# Reading the surface of a DUF4489 domain with a small helical binder

The target is a DUF4489 domain-containing protein from Clostridiaceae, a family whose name marks it as a domain of unknown function. The sequence used here may be one domain of a longer protein.

Target sequence: MSDINLNNDYRHNCKINEPNLVILKCGEAGQIILPDTTPGGTTATIATVTIDTSKFCNPCTKLEFTSNIIATPTSPTAPVVGTLNFQVFRFCNDQQPIPIGGQFSLAVAQATAVPASTIFTFFVCDCNQCLNGCCTYAITVTAAGTIITGNIGVFAARLAAITVDNPE

The binder is a 68-residue minibinder: a short strand at its start, followed by helices.

Starting binder sequence: GQAPEFLNIEGATIERLKALARAIRLAIRELARQGGSPESRAYRQLFREALEAIREKIEELKEEEEEQ

Predicted structure:
Amino acid sequence: MSDINLNNDYRHNCKINEPNLVILKCGEAGQIILPDTTPGGTTATIATVTIDTSKFCNPCTKLEFTSNIIATPTSPTAPVVGTLNFQVFRFCNDQQPIPIGGQFSLAVAQATAVPASTIFTFFVCDCNQCLNGCCTYAITVTAAGTIITGNIGVFAARLAAITVDNPE
Amino acid sequence: GQAPEFLNIEGATIERLKALARAIRLAIRELARQGGSPESRAYRQLFREALEAIREKIEELKEEEEEQ
């Protein structure tokens, strides 16, 4: 035993095991304006995010969506009525799109003379045993009925994904 | 009754409230033509509640006009 063992013995190393694989991705913000008389059934993709899960054994992804919904009357006396449905889809490699989670619904009914603004946000989880490769998640918005006498804008629409390896 | 949270009628005149009620009735009809999905039924129920709140608000405003 050499004369310096006291330095080596008393130093406590903080042994941190490597964490499970974690990927955080933030998509670019999107927007759409659904003008007055936009027909029911009108659908658009408003945000996407892409995750490479090829190194994961059992990926589990939390998808978070946020947006600013602004309803604008076409005139000072016009009401605004609309119903928007939001659906997340997953597209992996060349596979067909798969809906993730349910539809999220937003109703708008206003009689004010000025634009009205609200924050609309939700999350879904996508945990899949055999998913590997490059997956894109997309959010679509659909006007459930015709937009009536105003514009409904979906602004700052953003989808973020955090994926962890969730072993069985 | 209390107005549903999605309904924005603060400061609205009787004329604006009547216009909104007409628009909501149109929306209910269009949603009904899409069939009986749970989402369509939920929207239609919410809009029926909004129509009741609008009727109550119109009556309230008419009484205020008569008192002045």
């Amino acid at each position: 035993m050499s004369d310096i063992n006291l330095n080596n013995d008393y130093r406590h190393n903080c042994k941190i095991n490597e964490p499970n694989l974690v990927i955080l991705k933030c998509g670019e913000a999107g927007q759409i304006i659904l003008p007055d008389t936009t027909p029911g059934g009108t659908t658009a993709t408003i945000a996407t995010v892409t995750i490479d899960t090829s190194k994961f054994c059992n990926p589990c992804t939390k998808l978070e969506f946020t947006s600013n919904i602004i309803a604008t009357p076409t005139s000072p006396t016009a009401p605004v009525v609309g119903t928007l449905n939001f659906q997340v889809f997953r597209f992996c490699n060349d596979q067909q799109p798969i809906p993730i989670g349910g539809q999220f619904s937003l109703a708008v009914a206003q009689a004010t003379a000025v634009p009205a603004s609200t924050i609309f946000t939700f999350f879904v989880c996508d945990c899949n045993q055999c998913l590997n490769g490059c997956c894109t998640y997309a959010i679509t918005v659909t006007a459930a009925g015709t937009i009536i006498t105003g514009n409904i804008g979906v602004f700052a629409a953003r989808l973020a994904a955090i994926t962890v390896d969730n072993p069985e | 009754g209390q107005a549903p949270e999605f309904l924005n009628i603060e400061g609205a005149t009787i004329e604006r409230l009547k216009a909104l009620a007409r628009a909501i009735r149109l929306a209910i009809r269009e949603l009904a033509r899409q069939g009986g999905s749970p989402e369509s039924r939920a929207y239609r129920q919410l809009f029926r509640e909004a129509l009741e709140a609008i009727r109550e608000k119109i009556e309230e405003l008419k009484e205020e006009e008569e008192e002045q």

The site on the target is made of strands and the loops beside them. Its center is the stretch from F104 to Q110, rich in small residues such as A107 and A109, with V81 and T83 on a neighboring strand. On one side lies a loop running from P73 to P79, and on another a loop around A144 to T146. In the starting model, the binder's first strand pairs with the target's central strand, helix 1 spans the site between the two loops, and helix 2 covers T83, S105 and A107.

Substitutions were tried one trial at a time, each on the best design so far, called the parent. Structures and outcomes alike are computed: every ranking comes from a structure prediction model's view of the interface, and none has been tested in the laboratory.

## 1. R16->V

The first trial replaced arginine with valine at position 16 of the binder, in helix 1. It came out behind the starting design in the prediction, so the parent was unchanged.

In the parent, R16's side chain hydrogen-bonds to the backbone of the target's P76 and lies against T77, A111 and A113. It thus links a loop to the end of the central strand. With V16, the model gave no confident placement, so the new contacts can't be read. A likely reason for the drop is that valine is short and nonpolar and can't replace arginine's hydrogen bond.

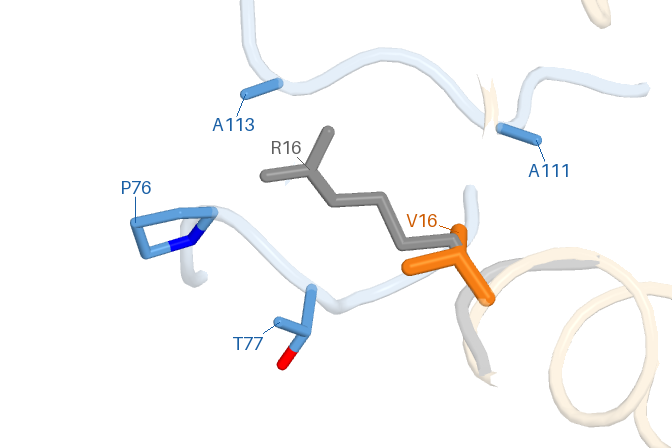
Close-up of R16->V near the target's P76, T77, A111 and A113, with the old side chain in gray, the new one in orange and the target's residues in blue. In every panel, a dashed line is a polar contact in that particular model; the discussion ignores those that don't recur across predictions.

## 2. Y43->L

The second trial put leucine in place of tyrosine at binder position 43, in helix 2. The prediction placed it level with the parent, which stayed as it was.

Y43 looks busy in the parent. It rests against the target's T83, S105, A107 and A144, and its side chain hydrogen-bonds to the backbone of L84 and L106 and to the side chains of N85 and S105. L43 keeps only the contacts with T83 and S105, and nearby F47 of the binder loses its contact with V81. Losing so much at so little predicted cost suggests that tyrosine's polar contacts added little overall.

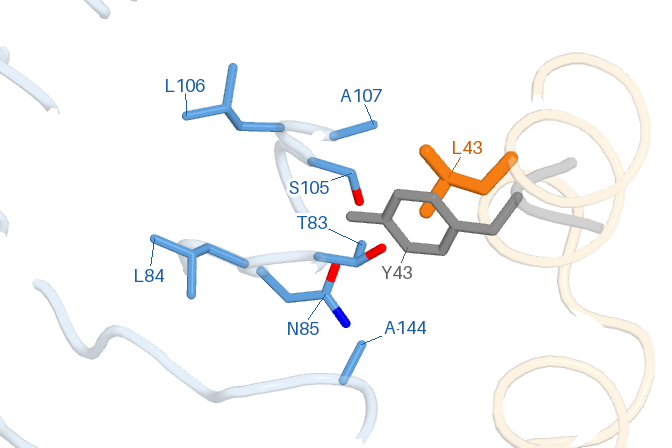
Close-up of Y43->L beside the target's T83, L84, N85, S105, L106, A107 and A144.

## 3. E5->I

Here glutamate became isoleucine at position 5, in the binder's first strand. The variant came out far ahead in the prediction and became the new parent.

E5 had no steady contact with the target. I5 sits against A107, in the middle of the central strand. The neighbors shifted too: the binder's P4 and F6 gained backbone hydrogen bonds with A107, while F6's side chain moved off A107 and A109 and onto V108. A nonpolar side chain probably suits the small, greasy surface at A107 better than a charged one does.

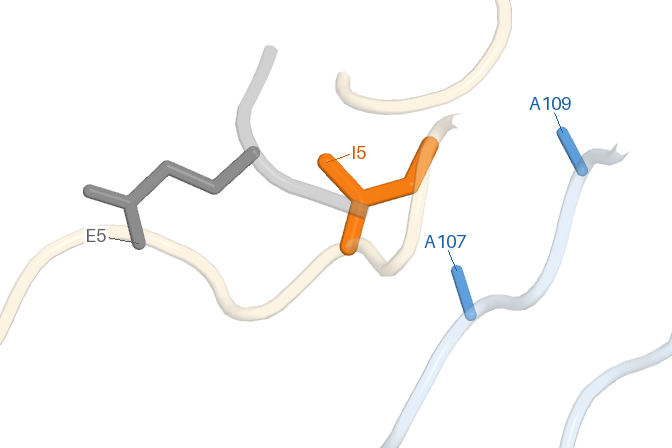
Close-up of E5->I near the target's A107 and A109, with the old binder laid onto the new pose.

## 4. A12->I / E15->Y / L20->Q

Three substitutions came together: a larger residue in the loop before helix 1, an aromatic one early in that helix, and a polar one further along it. The set fell far behind the parent in the prediction and was not carried forward.

In the parent, A12 sits against the target's A111, E15 only grazes T77, and L20 fills a pocket of contacts with P79, A109, Q110 and A111. The model found no confident placement for the variant. Polar glutamine is a plausible weak point where leucine met mostly nonpolar neighbors, but the three changes can't be separated.

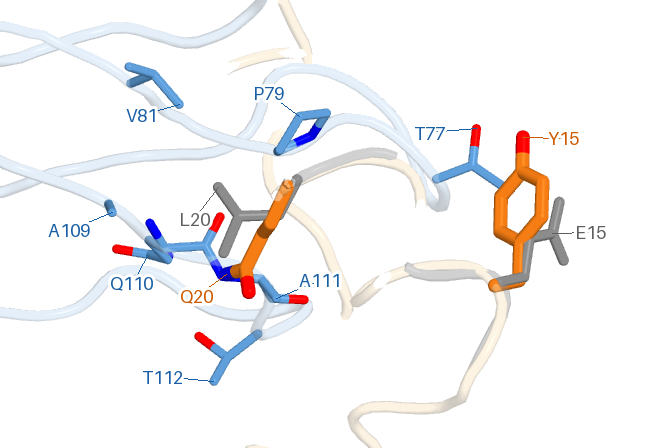
Close-up of L20->Q and E15->Y, laid onto the parent's pose, near the target's T77, P79, V81, A109, Q110, A111 and T112.

## 5. I5->D / I9->G / L26->V / E39->I

This trial changed four binder positions: 5 in the strand, 9 in the loop after it, 26 in helix 1 and 39 in helix 2. It ranked far behind, and the parent stayed in place.

Only I5 had a substantial contact beforehand, against the target's A107. I9 brushed A111 and T112, L26 brushed I148, and E39 brushed Q103. The variant had no dependable pose. Aspartate would bring a charge to a nonpolar spot, which may have contributed, though the other three changes could also have mattered.

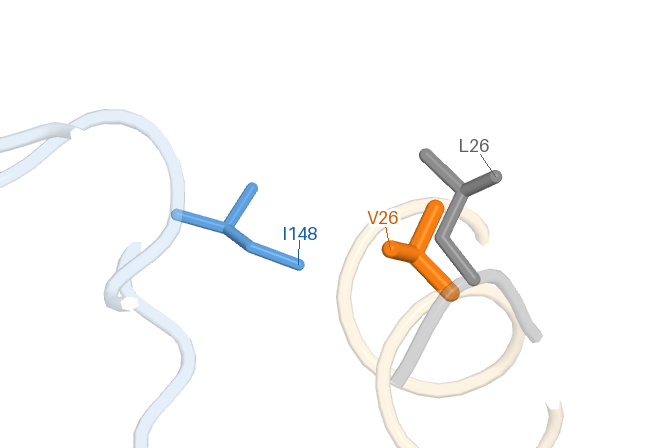
Close-up of L26->V, laid onto the parent's pose, near the target's I148.

## 6. L20->D / A23->L / L26->M / Y43->Q

Three substitutions in helix 1 were joined by one in helix 2. Again the prediction put the variant far behind, so the parent remained.

L20 was resting on the target's P79, A109, Q110 and A111, while A23 and L26 made only light contact, with I148 among their neighbors. Y43 had its broad set of contacts around T83, N85 and S105. None of the replacements could be placed with confidence. A charged aspartate is a poor match for the largely nonpolar patch under L20, so it is one suspect among four.

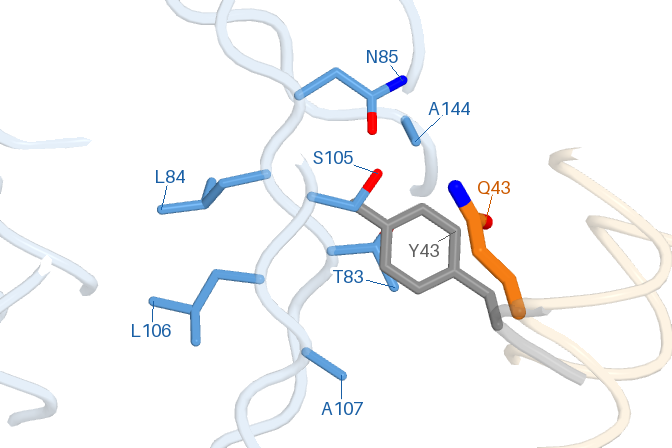
Close-up of Y43->Q, laid onto the parent's pose, near the target's T83, L84, N85, S105, L106, A107 and A144.

## 7. I9->V / E15->M / L17->A

All three changes fell between the binder's loop and the start of helix 1. The result was far behind the parent in the prediction, and it was set aside.

The replaced residues had been marginal: I9 grazed the target's A111 and T112, E15 grazed T77, and L17 grazed A111. In the new model, none of the three replacements holds a steady contact, and the binder's R16 also loses its contact with A111. Such light contacts hardly account for so large a drop. The shorter side chains at 9 and 17 may have disturbed the binder's own packing, but the contacts don't show this.

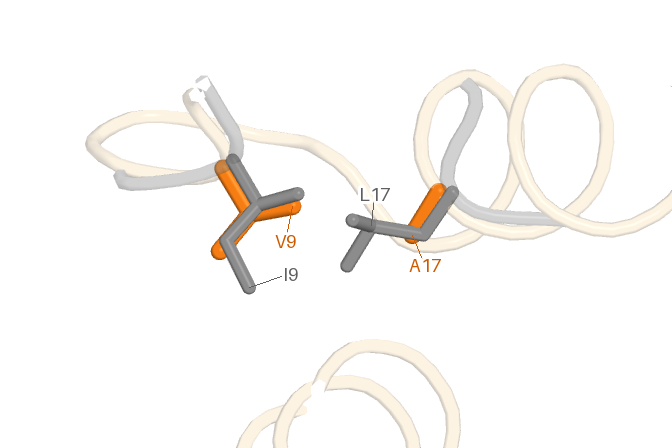
Close-up of I9->V and L17->A, with the old binder laid onto the new pose and no target residue close enough to be drawn.

## 8. P4->A / F6->A / A27->E

Two strand residues became alanine, and an alanine in helix 1 became glutamate. Together they came out ahead of the parent in the prediction and were carried forward.

P4 had one backbone hydrogen bond with the target's A107; A4 has backbone bonds with both S105 and A107. A6 keeps F6's backbone bonds with A107 and A109, but of the side-chain contacts with V108, A116, S117 and T118 only the last remains. Q2 of the binder now pairs with Q103 and S105 through its backbone and lies on F104. E27's side chain bonds to the backbone of T146, while the binder's E30 and Q34 lose hydrogen bonds in that region. Proline restricts backbone pairing and alanine does not, which may have helped the strand, but the gain belongs to the set.

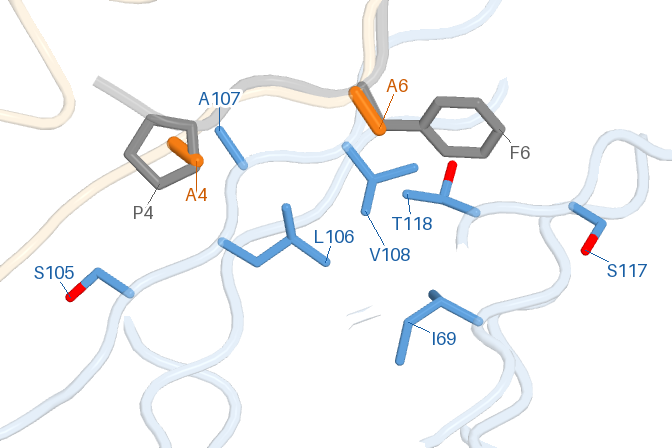
Close-up of F6->A and P4->A near the target's I69, S105, L106, A107, V108, S117 and T118.

## 9. A12->F / A19->Y / E27->N / E30->T

Two small residues became aromatic, and two glutamates in helix 1 became shorter and uncharged. This combination landed far behind in the prediction, leaving the parent as it was.

Before the change, A12 sat against the target's A111 and T112, and A19 just reached T77 and P79. E27 bonded to the backbone of T146 and, like E30, rested on that residue. The variant had no trustworthy pose. Large rings may not fit where alanines lay close to the target, yet the changes at 27 and 30 are equally open to blame.

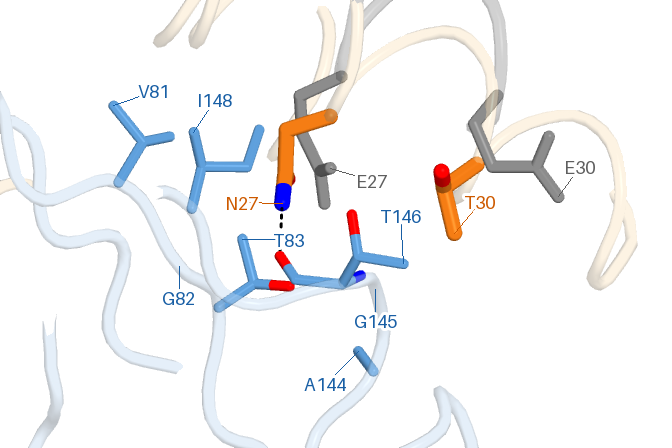
Close-up of E27->N and E30->T near the target's V81, G82, T83, A144, G145, T146 and I148.

## 10. G1->N

A single change at the binder's first residue swapped glycine for asparagine. It made no real difference in the prediction, and the parent was kept.

G1 only skimmed the target's Q103. N1 skims G102 and Q103, no more firmly. With so little contact before or after, a level result is what one would expect.

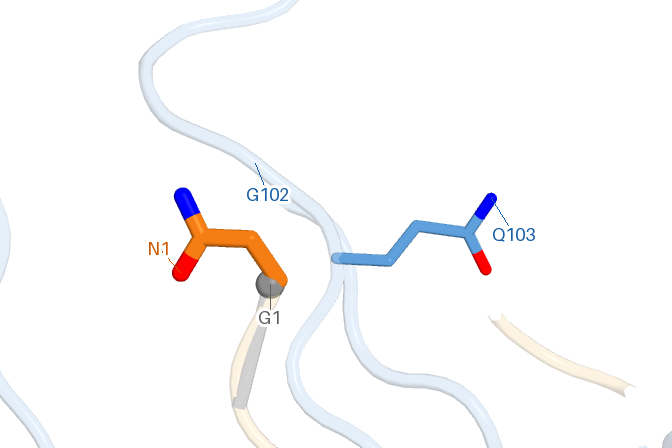
Close-up of G1->N near the target's G102 and Q103.

## 11. Q2->K / I5->F / R16->V / E27->S

Four positions changed, two near the start of the binder and two in helix 1. The variant came out far behind, and the parent held its place.

All four had real contacts. Q2 paired through its backbone with the target's Q103 and S105 and lay on F104; I5 sat against A107; E27 bonded to the backbone of T146. R16 by now reached the backbone of S75, P76, A78, A111 and T112. No confident pose emerged for the variant. Losing arginine's hydrogen bonds is a likely contributor, since valine can't form them, but its share can't be measured here.

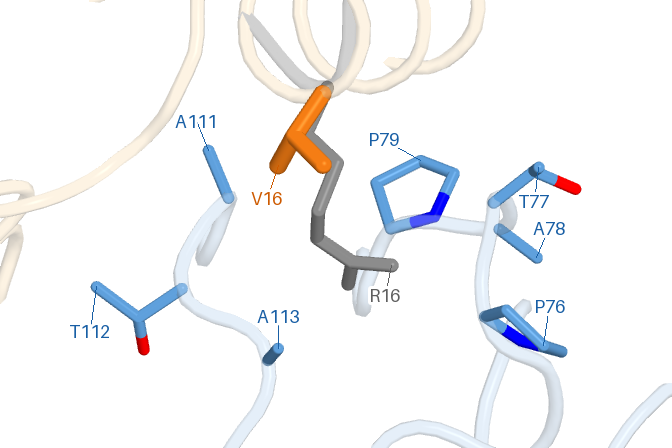
Close-up of R16->V, laid onto the parent's pose, near the target's P76, T77, A78, P79, A111, T112 and A113.

## 12. Q2->H

Histidine replaced glutamine at binder position 2, just before the strand. The prediction ranked the two about equal, so the parent did not change.

Q2 had backbone hydrogen bonds with the target's Q103 and S105 and lay against F104. H2 keeps the contact with F104 and the bond with S105 but loses the one with Q103. Histidine's aromatic ring can sit well against phenylalanine, which may offset that loss.

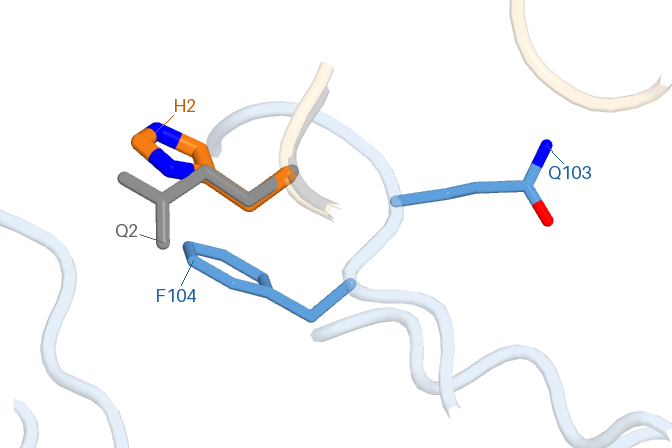
Close-up of Q2->H near the target's Q103 and F104.

## 13. E39->N

In helix 2, glutamate 39 became asparagine. It ranked behind the parent and was not kept.

E39 had only grazed the target's Q103 and S105, whereas N39 hydrogen-bonds to both. Y43 of the binder also gained a bond to S105, though it moved away from L106, and Q34 lost its bond to the backbone of G145. On paper this looks like a fair trade, and the contacts don't explain the lower rank. New hydrogen bonds alone did not ensure a better prediction.

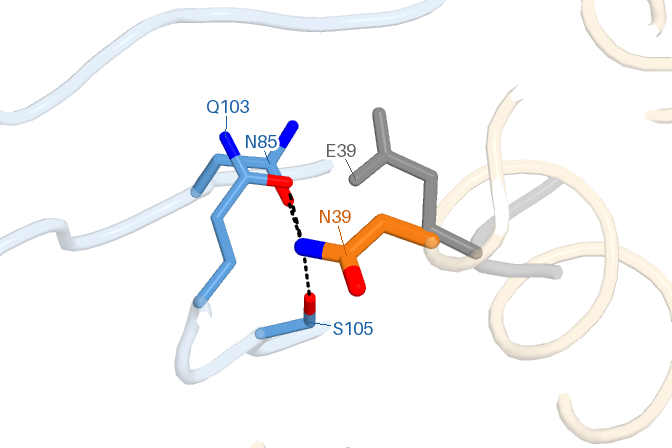
Close-up of E39->N near the target's N85, Q103 and S105.

## 14. A3->V / L26->E / Q34->E

This trial enlarged a strand residue and placed glutamates at two positions in helix 1. It came out behind the parent, which stayed in use.

V3 rests on the target's S105, which A3 had merely grazed. Position 26 had no steady contact before or after. E34 only skims G145, where Q34 had bonded to the backbone. Elsewhere, the binder's E27 lost its bond to the backbone of T146. The lost hydrogen bonds near that loop may have outweighed the small gain at V3, but no single substitution can be held responsible.

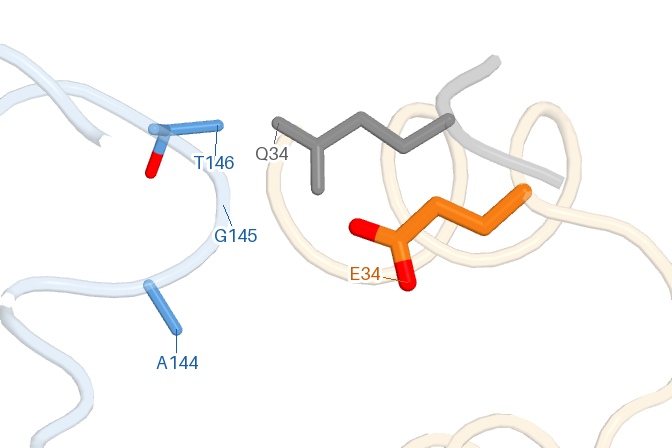
Close-up of Q34->E near the target's A144, G145 and T146.

## 15. Q34->E

The change at position 34 was then tried alone. It finished level with the parent, so nothing was carried forward.

E34 lightly touches the target's A144, G145 and T146 in place of Q34's bond to the G145 backbone, and the binder's R16 loses its bond to the backbone of S75. That bond at position 34 therefore seems to matter little by itself. The previous trial's drop more likely came from A3->V, L26->E or the combination.

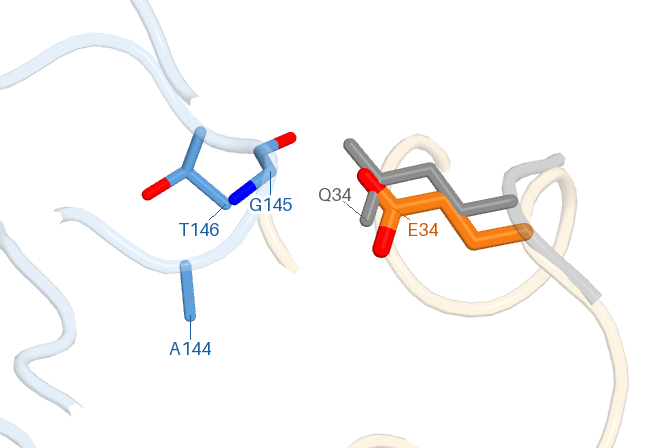
Close-up of Q34->E, tried alone, near the target's A144, G145 and T146.

## 16. A4->M / I5->Q / E27->A / F47->Y

Two strand positions, one in helix 1 and one in helix 2 changed together. The variant came out behind in the prediction, and the parent was retained.

Several contacts improved. M4 kept the backbone bonds with the target's S105 and A107 and reached F120, while Y47 gained hydrogen bonds to T83 and to the backbone of G82 and V108. But Q5 only grazes L106 and A107, where I5 had sat firmly on A107, and A27 can't make E27's bond to the T146 backbone. A polar side chain at position 5 is a plausible cost, though the four effects can't be separated.

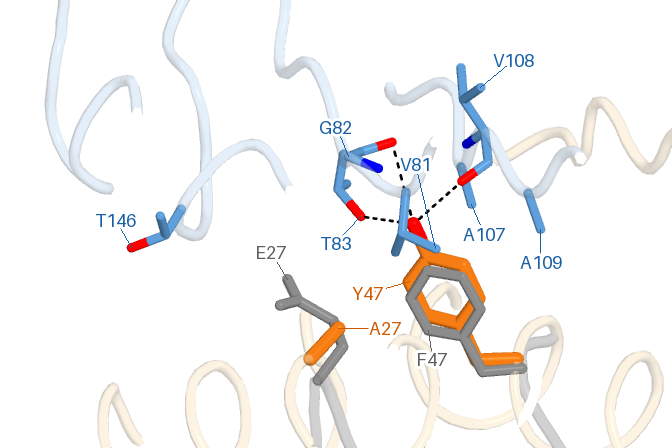
Close-up of F47->Y and E27->A near the target's V81, G82, T83, A107, V108, A109 and T146.

## 17. R16->L

Leucine took arginine's place at position 16 of the binder. On its own, this put the variant far behind the parent, and it was dropped.

This time the new side chain could be placed. L16 lies against the target's T77, A78, P79, A111 and T112, a generous set of nonpolar contacts. What it lacks is every one of R16's hydrogen bonds to the backbone of S75, P76, A78, A111 and T112. The likely lesson is that these loops need a long polar side chain, and that greasy contact does not make up for it.

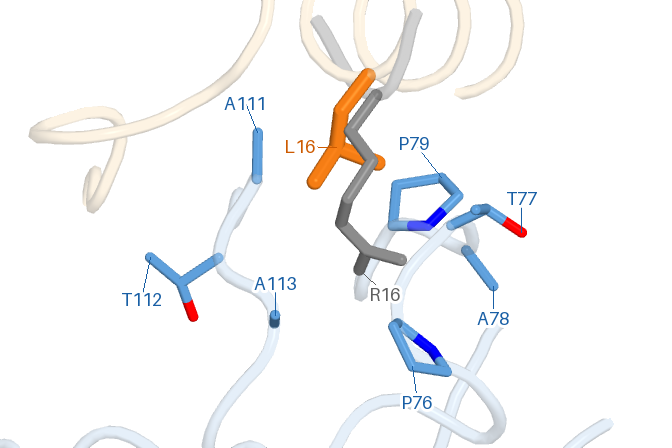
Close-up of R16->L near the target's P76, T77, A78, P79, A111, T112 and A113.

## 18. G1->N / Q2->H / E30->D / Y43->T

Four substitutions were combined, two at the start of the binder and one in each of helices 1 and 2. The set came out ahead of the parent in the prediction and replaced it.

N1 has no steady contact, and H2 keeps its place on the target's F104 and its backbone bond with S105. D30 rests on G145 and T146 and hydrogen-bonds to T146, where E30 had only rested on T146. T43 barely reaches T83, S105 and A107, giving up nearly all of tyrosine's contacts. Meanwhile the binder's A19, A23 and I24 gain contacts with P79, V81 and A109. The smaller threonine may let helix 1 sit closer, but the credit is shared. The first two changes had each been neutral alone, which makes E30->D, Y43->T or the combination the likelier source.

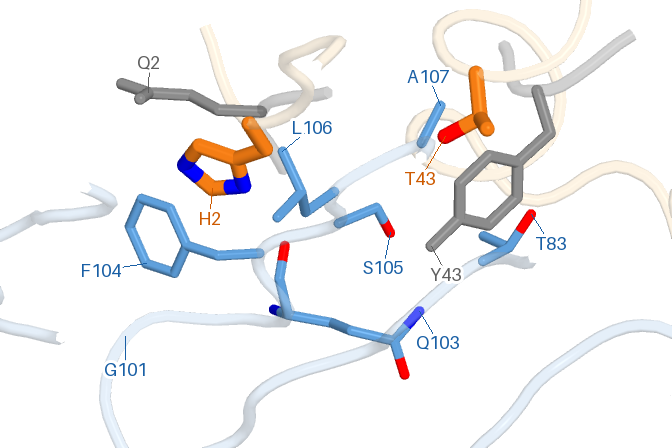
Close-up of Y43->T and Q2->H near the target's T83, G101, Q103, F104, S105, L106 and A107.

## The final design

The last trial's variant is the overall best, ranked far ahead of the starting design in the prediction. It carries G1->N, Q2->H, P4->A, E5->I, F6->A, A27->E, E30->D and Y43->T.

Final binder sequence: NHAAIALNIEGATIERLKALARAIRLEIRDLARQGGSPESRATRQLFREALEAIREKIEELKEEEEEQ

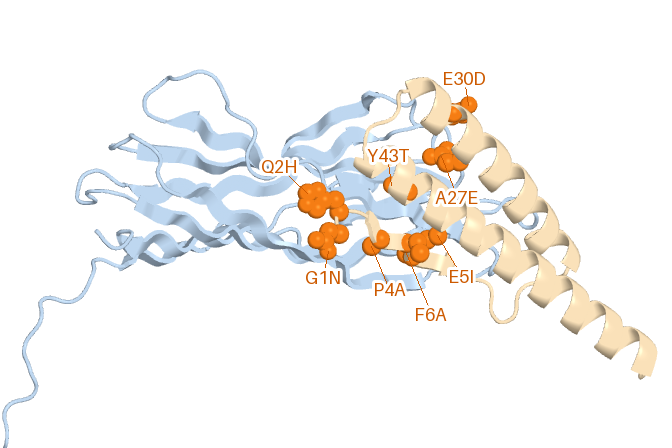
The whole final complex, with the target in pale blue, the binder in pale orange and the side chains that differ from the start shown as orange spheres.

## What this target wants from a binder

The predictions favor a binder strand that pairs with the target's central strand through its backbone. In the final model, binder residues 2, 4, 6 and 8 make backbone hydrogen bonds along the stretch from S105 to A111. Small side chains at 4 and 6 are compatible with this, though they were favored only as part of a group. Position 5 is clearer: isoleucine against A107 was a large gain over glutamate by itself, and aspartate, glutamine and phenylalanine appeared only in groups that lost ground.

Position 16 calls for arginine. Valine and leucine each fell behind when tried alone, which fits a need for hydrogen bonds to the backbone of the P76 loop and the A111 end of the strand.

Along helix 1, the predictions are consistent with leucine at 20, against P79 and A109, and with small alanines at 12 and 19. The alternatives there were tested only in groups, so this advice is tentative. Near T83 and T146, acidic residues at 27 and 30 belong to the best design, again without separate proof.

Some positions are forgiving. At 43, leucine matched tyrosine and threonine was part of a winning set, so a large polar ring seems unnecessary, although glutamine appeared in a failed group. Positions 1, 2 and 34 each tolerated the single change tried. Glutamate at 39 is best left alone, since asparagine ranked lower despite its added hydrogen bonds.

The main things to avoid are a charged side chain facing A107 and a nonpolar replacement for R16. It is also unwise to judge a substitution by its number of new contacts, because several variants gained contacts and still fell behind in the prediction.